Interviewer: The target is the pentacotripeptide-repeat region of a PRORP domain-containing protein from Pentapetalae: MMFHEEIKIDQLTAGSVLSACEKMGCVGLLSGKSVHGFMVKNGWELNVEIGDALVNMYAKCGNLRSGARVFEMMSERDVKSWTALICGAAKHGFSEEALVLFEKMLVSGVKPNELTFTAVLSACARAGLVEEGCRYFKMIEENGMKPRIQHYACLVYLVGKAGNLDEGL

The starting design is an 80-residue minibinder: MKEKEIKKILKKLRKNEKKVAFKLMKIADSDDDDDDDIEKLKKIYEMFRGVYEVVKDNGGKVPKVLKSAIEIFEKVLKEN

Modelled complex:
Amino acid sequence: MMFHEEIKIDQLTAGSVLSACEKMGCVGLLSGKSVHGFMVKNGWELNVEIGDALVNMYAKCGNLRSGARVFEMMSERDVKSWTALICGAAKHGFSEEALVLFEKMLVSGVKPNELTFTAVLSACARAGLVEEGCRYFKMIEENGMKPRIQHYACLVYLVGKAGNLDEGL
Amino acid sequence: MKEKEIKKILKKLRKNEKKVAFKLMKIADSDDDDDDDIEKLKKIYEMFRGVYEVVKDNGGKVPKVLKSAIEIFEKVLKEN
Repeated sequence: MMFHEEIKIDQLTAGSVLSACEKMGCVGLLSGKSVHGFMVKNGWELNVEIGDALVNMYAKCGNLRSGARVFEMMSERDVKSWTALICGAAKHGFSEEALVLFEKMLVSGVKPNELTFTAVLSACARAGLVEEGCRYFKMIEENGMKPRIQHYACLVYLVGKAGNLDEGL
Repeated sequence: MKEKEIKKILKKLRKNEKKVAFKLMKIADSDDDDDDDIEKLKKIYEMFRGVYEVVKDNGGKVPKVLKSAIEIFEKVLKEN
């Protein structure tokens, strides 16, 4: 029998702090980095909840390199992990990276959600990838979701890029 | 005479193309559905619908891109 007891309060406390830092966005980045460093120093494994909070924090602030490192160190990755990176890449001008991440997400078997598709469609729109964007839009309903206003706005934008008014004259 | 009216309204729509594209991407980047974004879509739809009506009323061929955009708008506005 082990003669020492373990108390998991610090791990739960770290998770709560990271969740708060995630909600604060870039304002919480310094505190979140400190918690991340404490966890690494103490050899804590990154469970999916803590890892997702770190990935989302870094991605929202445009620090995609740090977010990707956390992502690769996680034992499990879920829809929140993938979506955080994809959204961060799309919003910070890394449209091609966002699409590569999305294709990897699909291969991994993790099902995209509404936010995933918003990021992918806006990345397609910015990169002028009309056929890919239309294909991803069709996937929304194929995945059992209803397109939202953001998805439709992207679709109208993509349709406008594919055709021009002169073509119909 | 009717052909001139069609060309005029389509030229006006083409002039607004960049403004419409900018508004669409602002809506796409929104984190939340809000009433302002829905109203912006309605205004864009009304402009497209107006152009569609003028072209059709003058016996013109409605551009495929305009038809497609109107159909998309009608789907989203029906759901909201």

Where do they meet?

Designer: Mainly along the target's helical surface from I149 to V159, flanked by R126, R148, L165 and D166. Residues I number 80 or below are the binder's; higher ones are the target's. All structures and outcomes here come from computational prediction rather than measurement.

Interviewer: Each step modifies the incumbent, the best design so far. Is I to L at position 27, L to N at 41 and P to K at 63 a gain or a loss?

Designer: A large predicted loss, with no reliable placement on the target. I27 packs against I149 and A153, L41 against I149, and P63 against L165. Polar replacements may suit these greasy contacts poorly, but no change is isolated.

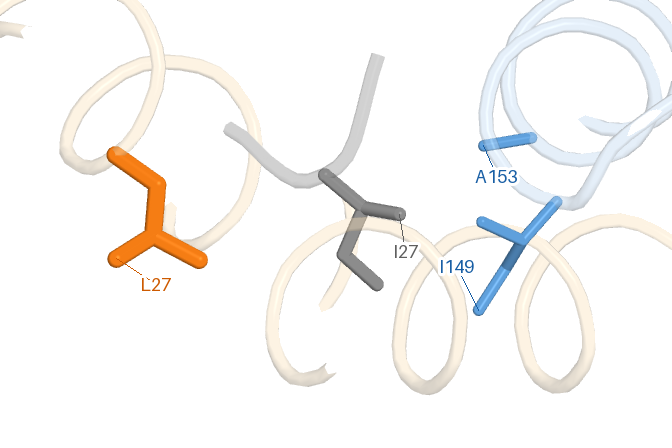
I to L at 27 near I149 and A153, overlaid on the earlier pose, with the old side chain gray, the new orange and target residues blue. The close-ups each come from a single predicted structure, whose polar contacts are dashed; the text goes by what most predictions agree on, which may be fewer bonds.

Interviewer: Do L to E at position 10, V to T at 65 and K to E at 75 tighten or loosen the complex?

Designer: They loosen the modelled complex greatly, leaving its arrangement uncertain. The original residues rest on L169, on V159 and L165, and on Y152, respectively. Added polarity beside those hydrophobic side chains could be costly.

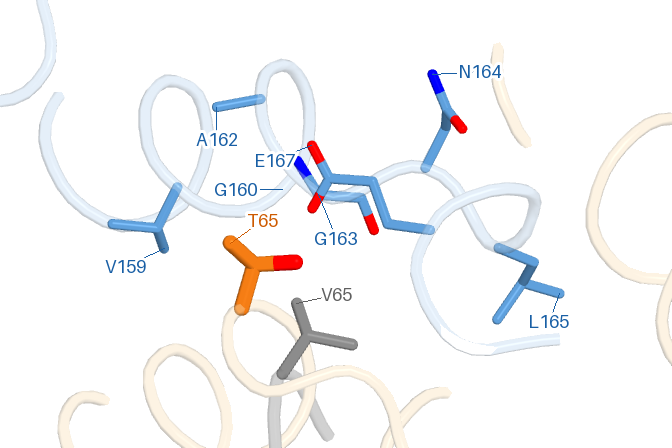
V to T at 65, with target residues including V159, G163 and L165.

Interviewer: Is the binder improved by R to Y at position 14, I to V at 27, D to K at 32 and V to N at 65?

Designer: It appears not; predicted binding worsens sharply, without a trustworthy pose. Tyrosine cannot keep R14's salt bridge to D166, and asparagine puts an amide beside V159 and L165. Either might matter. D32 only grazes Q150.

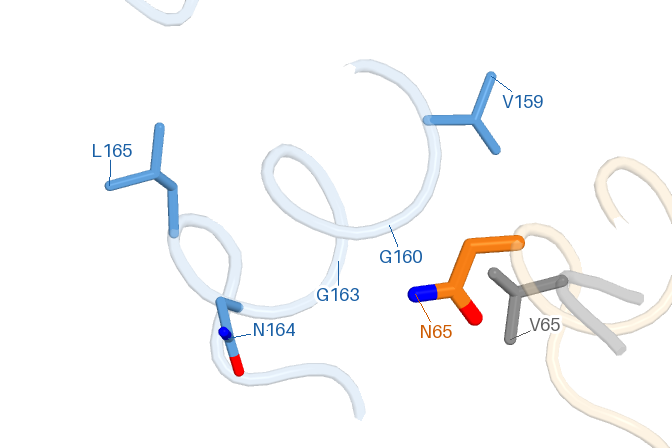
V to N at 65, with target residues including V159 and L165.

Interviewer: Rate R to Y at position 14, I to Y at 27 and K to L at 75 for affinity.

Designer: Strongly negative, the model predicts, and it cannot dock the variant convincingly. The charge facing D166 goes again, and a ring may crowd I149 and A153. Leucine's fit against Y152 remains unknown.

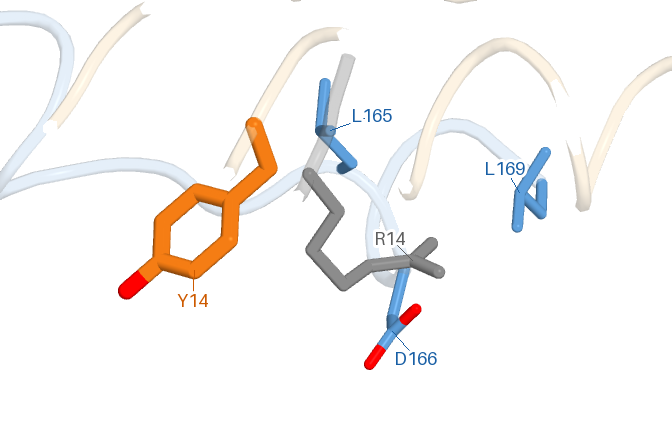
R to Y at 14, overlaid on the earlier pose, near L165, D166 and L169.

Interviewer: Label D to A at position 29 as gain, loss or neutral.

Designer: A large computed loss, with no dependable pose. D29 forms a salt bridge with R126, which alanine cannot do. Since this change comes alone, I infer that the charge pair helps anchor the starting design.

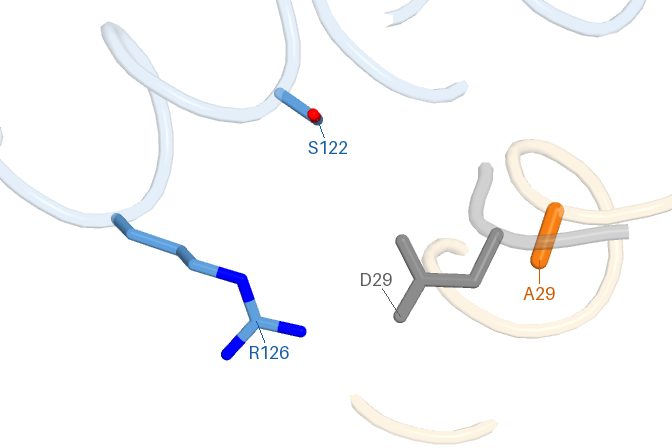
D to A at 29, near S122 and R126.

Interviewer: Choose beneficial, detrimental or neutral for R to Y at position 14, D to R at 29, A to S at 69 and F to S at 73.

Designer: Highly detrimental in the prediction, and the pose is unresolved. Both positions lose their salt-bridging charges at 14 and 29, where arginine might repel R126. Serine also removes F73's ring from V156, which A69 just brushes.

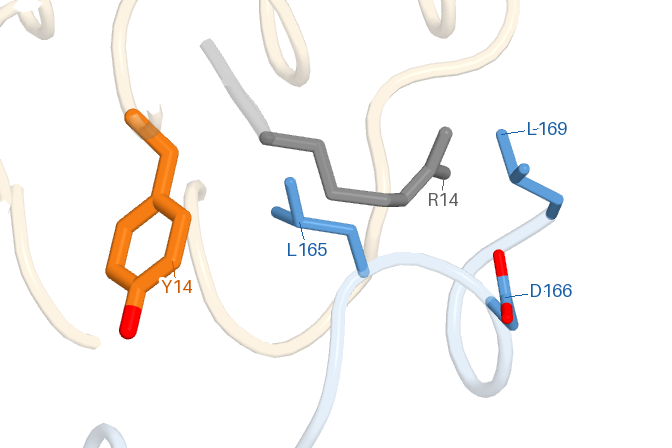
R to Y at 14, overlaid on the earlier pose, beside L165, D166 and L169.

Interviewer: Gain or loss for A to M at position 21, A to L at 28 and I to M at 38?

Designer: A heavy predicted loss, with no settled placement. A21 lies against Y157 and I38 against I149. A28 sits just off Q150, A153 and C154, so leucine may lack room, though the blame cannot be divided.

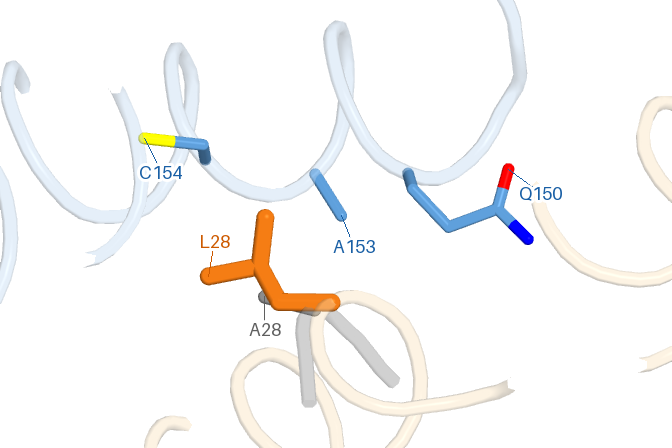
A to L at 28, near Q150, A153 and C154.

Interviewer: Does D to P at position 33 tighten or loosen the complex?

Designer: It loosens it severely in the model, which finds no convincing pose. From its loop, D33 forms a salt bridge with R148, packs against I149 and hydrogen-bonds to Q150. Proline lacks the carboxylate and restricts the backbone; either could explain this.

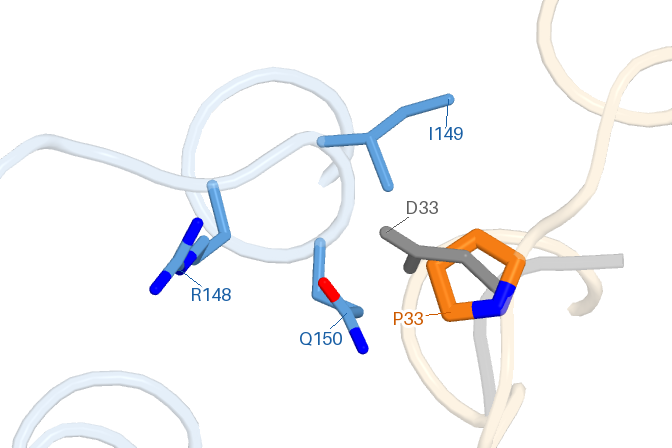
D to P at 33, beside R148, I149 and Q150.

Interviewer: Is the binder improved by R to M at position 14, D to N at 29, I to F at 38 and I to V at 72?

Designer: It appears not; predicted binding falls steeply and the placement is unreliable. The charges facing D166 and R126 vanish together. Position 38 grows beside I149, while 72 shrinks against Y152, L155 and V156. The starting design remains the incumbent.

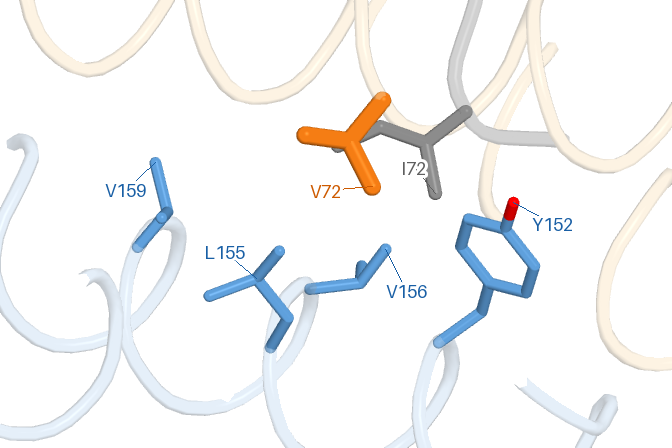
I to V at 72, near Y152, L155, V156 and V159.

Interviewer: How do you rate I to A at position 9?

Designer: Strongly positive for predicted affinity, and it becomes the incumbent. Neither residue has a steady target contact. Elsewhere, E79 gains packing against K146, but the contacts hardly explain so large an effect. Perhaps the binder's helices settle differently.

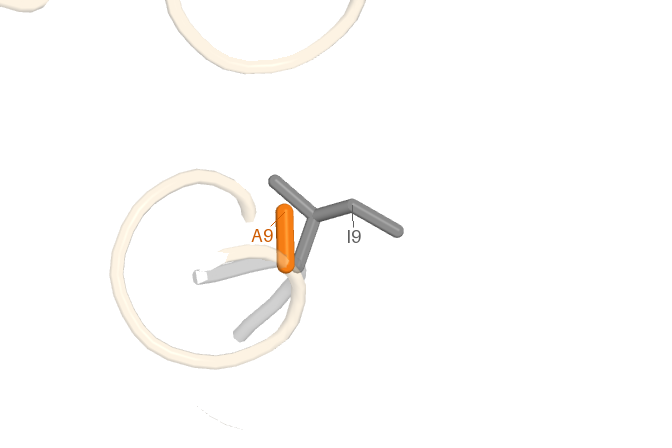
I to A at 9, with no target residue close enough to draw.

Interviewer: What label does E to Q at position 17 get?

Designer: Neutral, as computed, so it is not kept. Neither side chain holds a lasting target contact, suggesting this charge matters little. D33's packing against I149 drops away without evident cost.

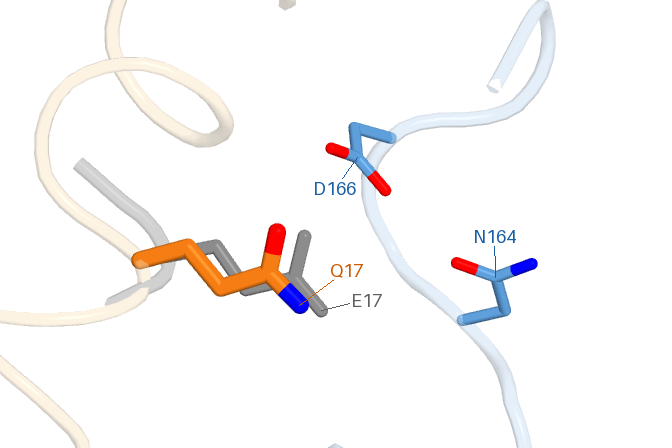
E to Q at 17, with N164 and D166.

Interviewer: Beneficial, detrimental or neutral: K to R at position 11?

Designer: Neutral in the model, and the incumbent stays. One positive side chain replaces another, and neither engages the target consistently.

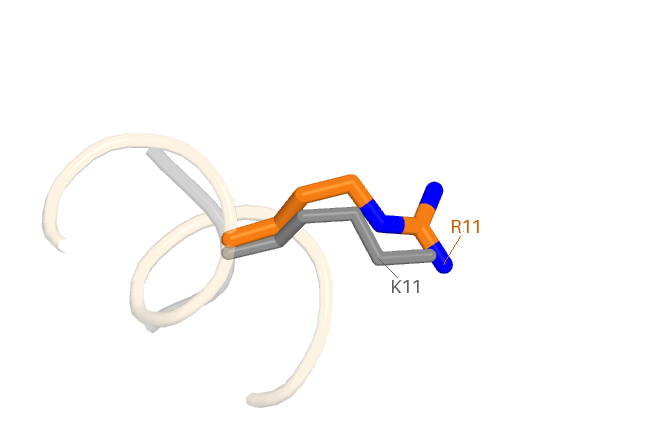
K to R at 11, with no target residue near enough to show.

Interviewer: Gain or loss for L to M at position 41, V to A at 65, F to L at 73 and K to T at 75?

Designer: A predicted gain, and all four carry forward. M41 keeps I149 and also reaches Y152. A65 stays against G163 and trades V159 for L165, which F48 now meets too. L73 retains V156 and T75 retains Y152, while the D33–I149 and E79–K146 packing lapses. The hydrophobic fit may be better, but no single change earns the credit.

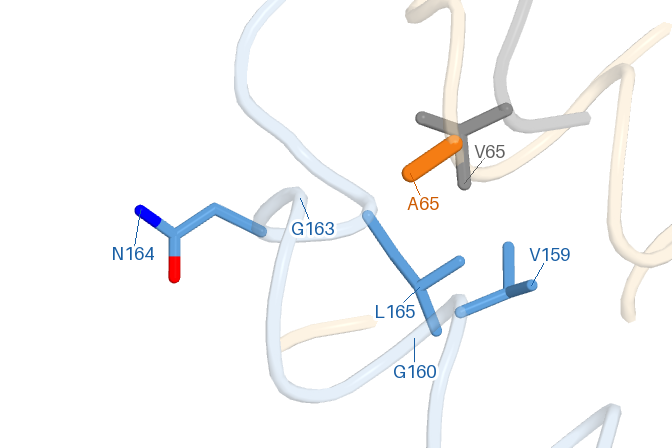
V to A at 65, with target residues including V159, G163 and L165.

Interviewer: Do A to Q at position 21, V to F at 76 and N to Q at 80 tighten or loosen things?

Designer: They tighten the modelled complex, giving a new incumbent. Q21 still packs against Y157, and F76 against I149 and Y152, where a ring plausibly covers more surface. Position 80 has no steady contact either way. New hydrogen bonds, S30 to Q150 and E79 to Y152, may contribute.

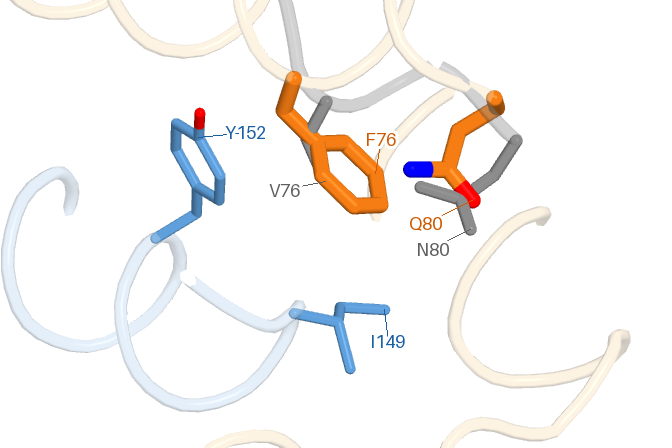
V to F at 76 and N to Q at 80, with I149 and Y152.

Interviewer: Is the binder improved by I to M at position 72, T to D at 75 and F to K at 76?

Designer: It appears not; predicted binding worsens, so they are dropped. M72 keeps L155, V156 and V159 but loses Y152. D75 gains a hydrogen bond to Y152 as E79 loses one, and I38 picks up I149. K76 still touches I149 and Y152, but a charged chain may cover them less well than a ring.

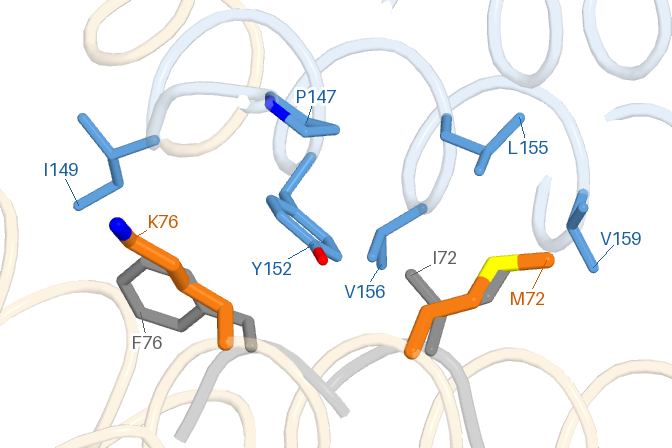
I to M at 72 and F to K at 76, with target residues including I149, Y152 and V156.

Interviewer: Rate I to V at position 27, A to I at 69 and I to L at 72.

Designer: Most likely null for predicted affinity, so the incumbent stands. V27 keeps I149 and A153. I69 packs against V156 and V159, which alanine only skims, while L72 gives up Y152 and V159. These shifts may cancel. The E79–Y152 hydrogen bond and D29–R126 salt bridge also disappear, so that bridge may matter less by now.

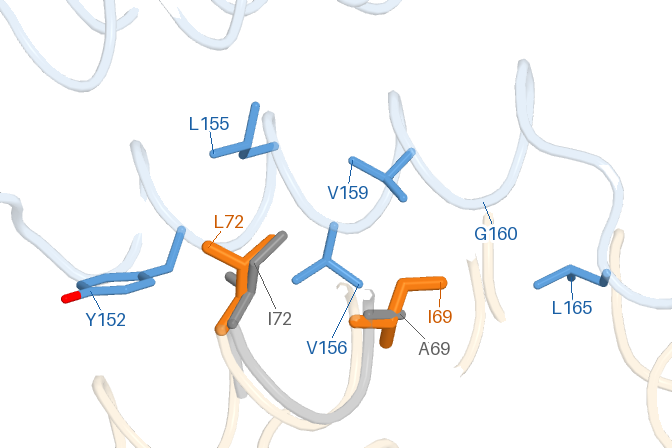
I to L at 72 and A to I at 69, with target residues including Y152, V156 and V159.

Interviewer: Which design is best overall?

Designer: The one carrying A9, Q21, M41, A65, L73, T75, F76 and Q80. Its predicted binding is far better than the start's, with a confidently modelled interface: MKEKEIKKALKKLRKNEKKVQFKLMKIADSDDDDDDDIEKMKKIYEMFRGVYEVVKDNGGKVPKALKSAIEILETFLKEQ

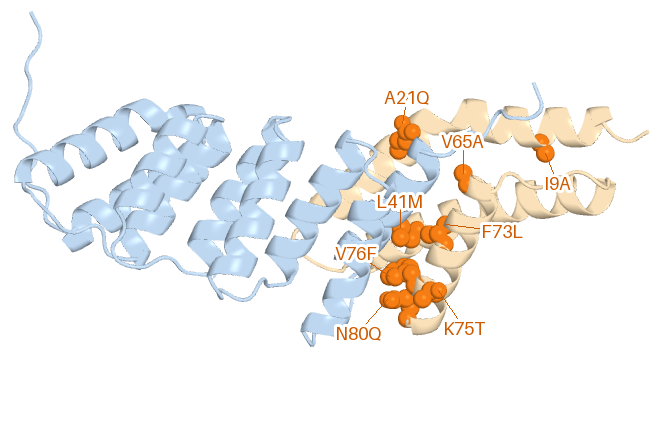
The whole final complex, target pale blue and binder pale orange, with side chains that differ from the start as orange spheres.

Interviewer: What does this target want from a binder?

Designer: The predictions favor hydrophobic cover for I149, Y152, A153 and V156, supplied by L24, I27, M41, I72, L73 and F76, with T75 also against Y152. Q21 and M25 rest on Y157, while L13 and small A65 meet L165.

Around that patch, they favor complementary polar groups: D29 facing R126, D33 facing R148, R14 facing D166, and hydrogen bonds from S30 to Q150 and E79 to Y152. Away from the interface, they prefer alanine to isoleucine at 9.

They disfavor alanine at 29 and proline at 33, each tested alone in the starting design. On weaker evidence from grouped changes, they also argue against removing the charge at 14, adding bulk at 28, or placing strongly polar side chains at 41, 65, 73 and 76.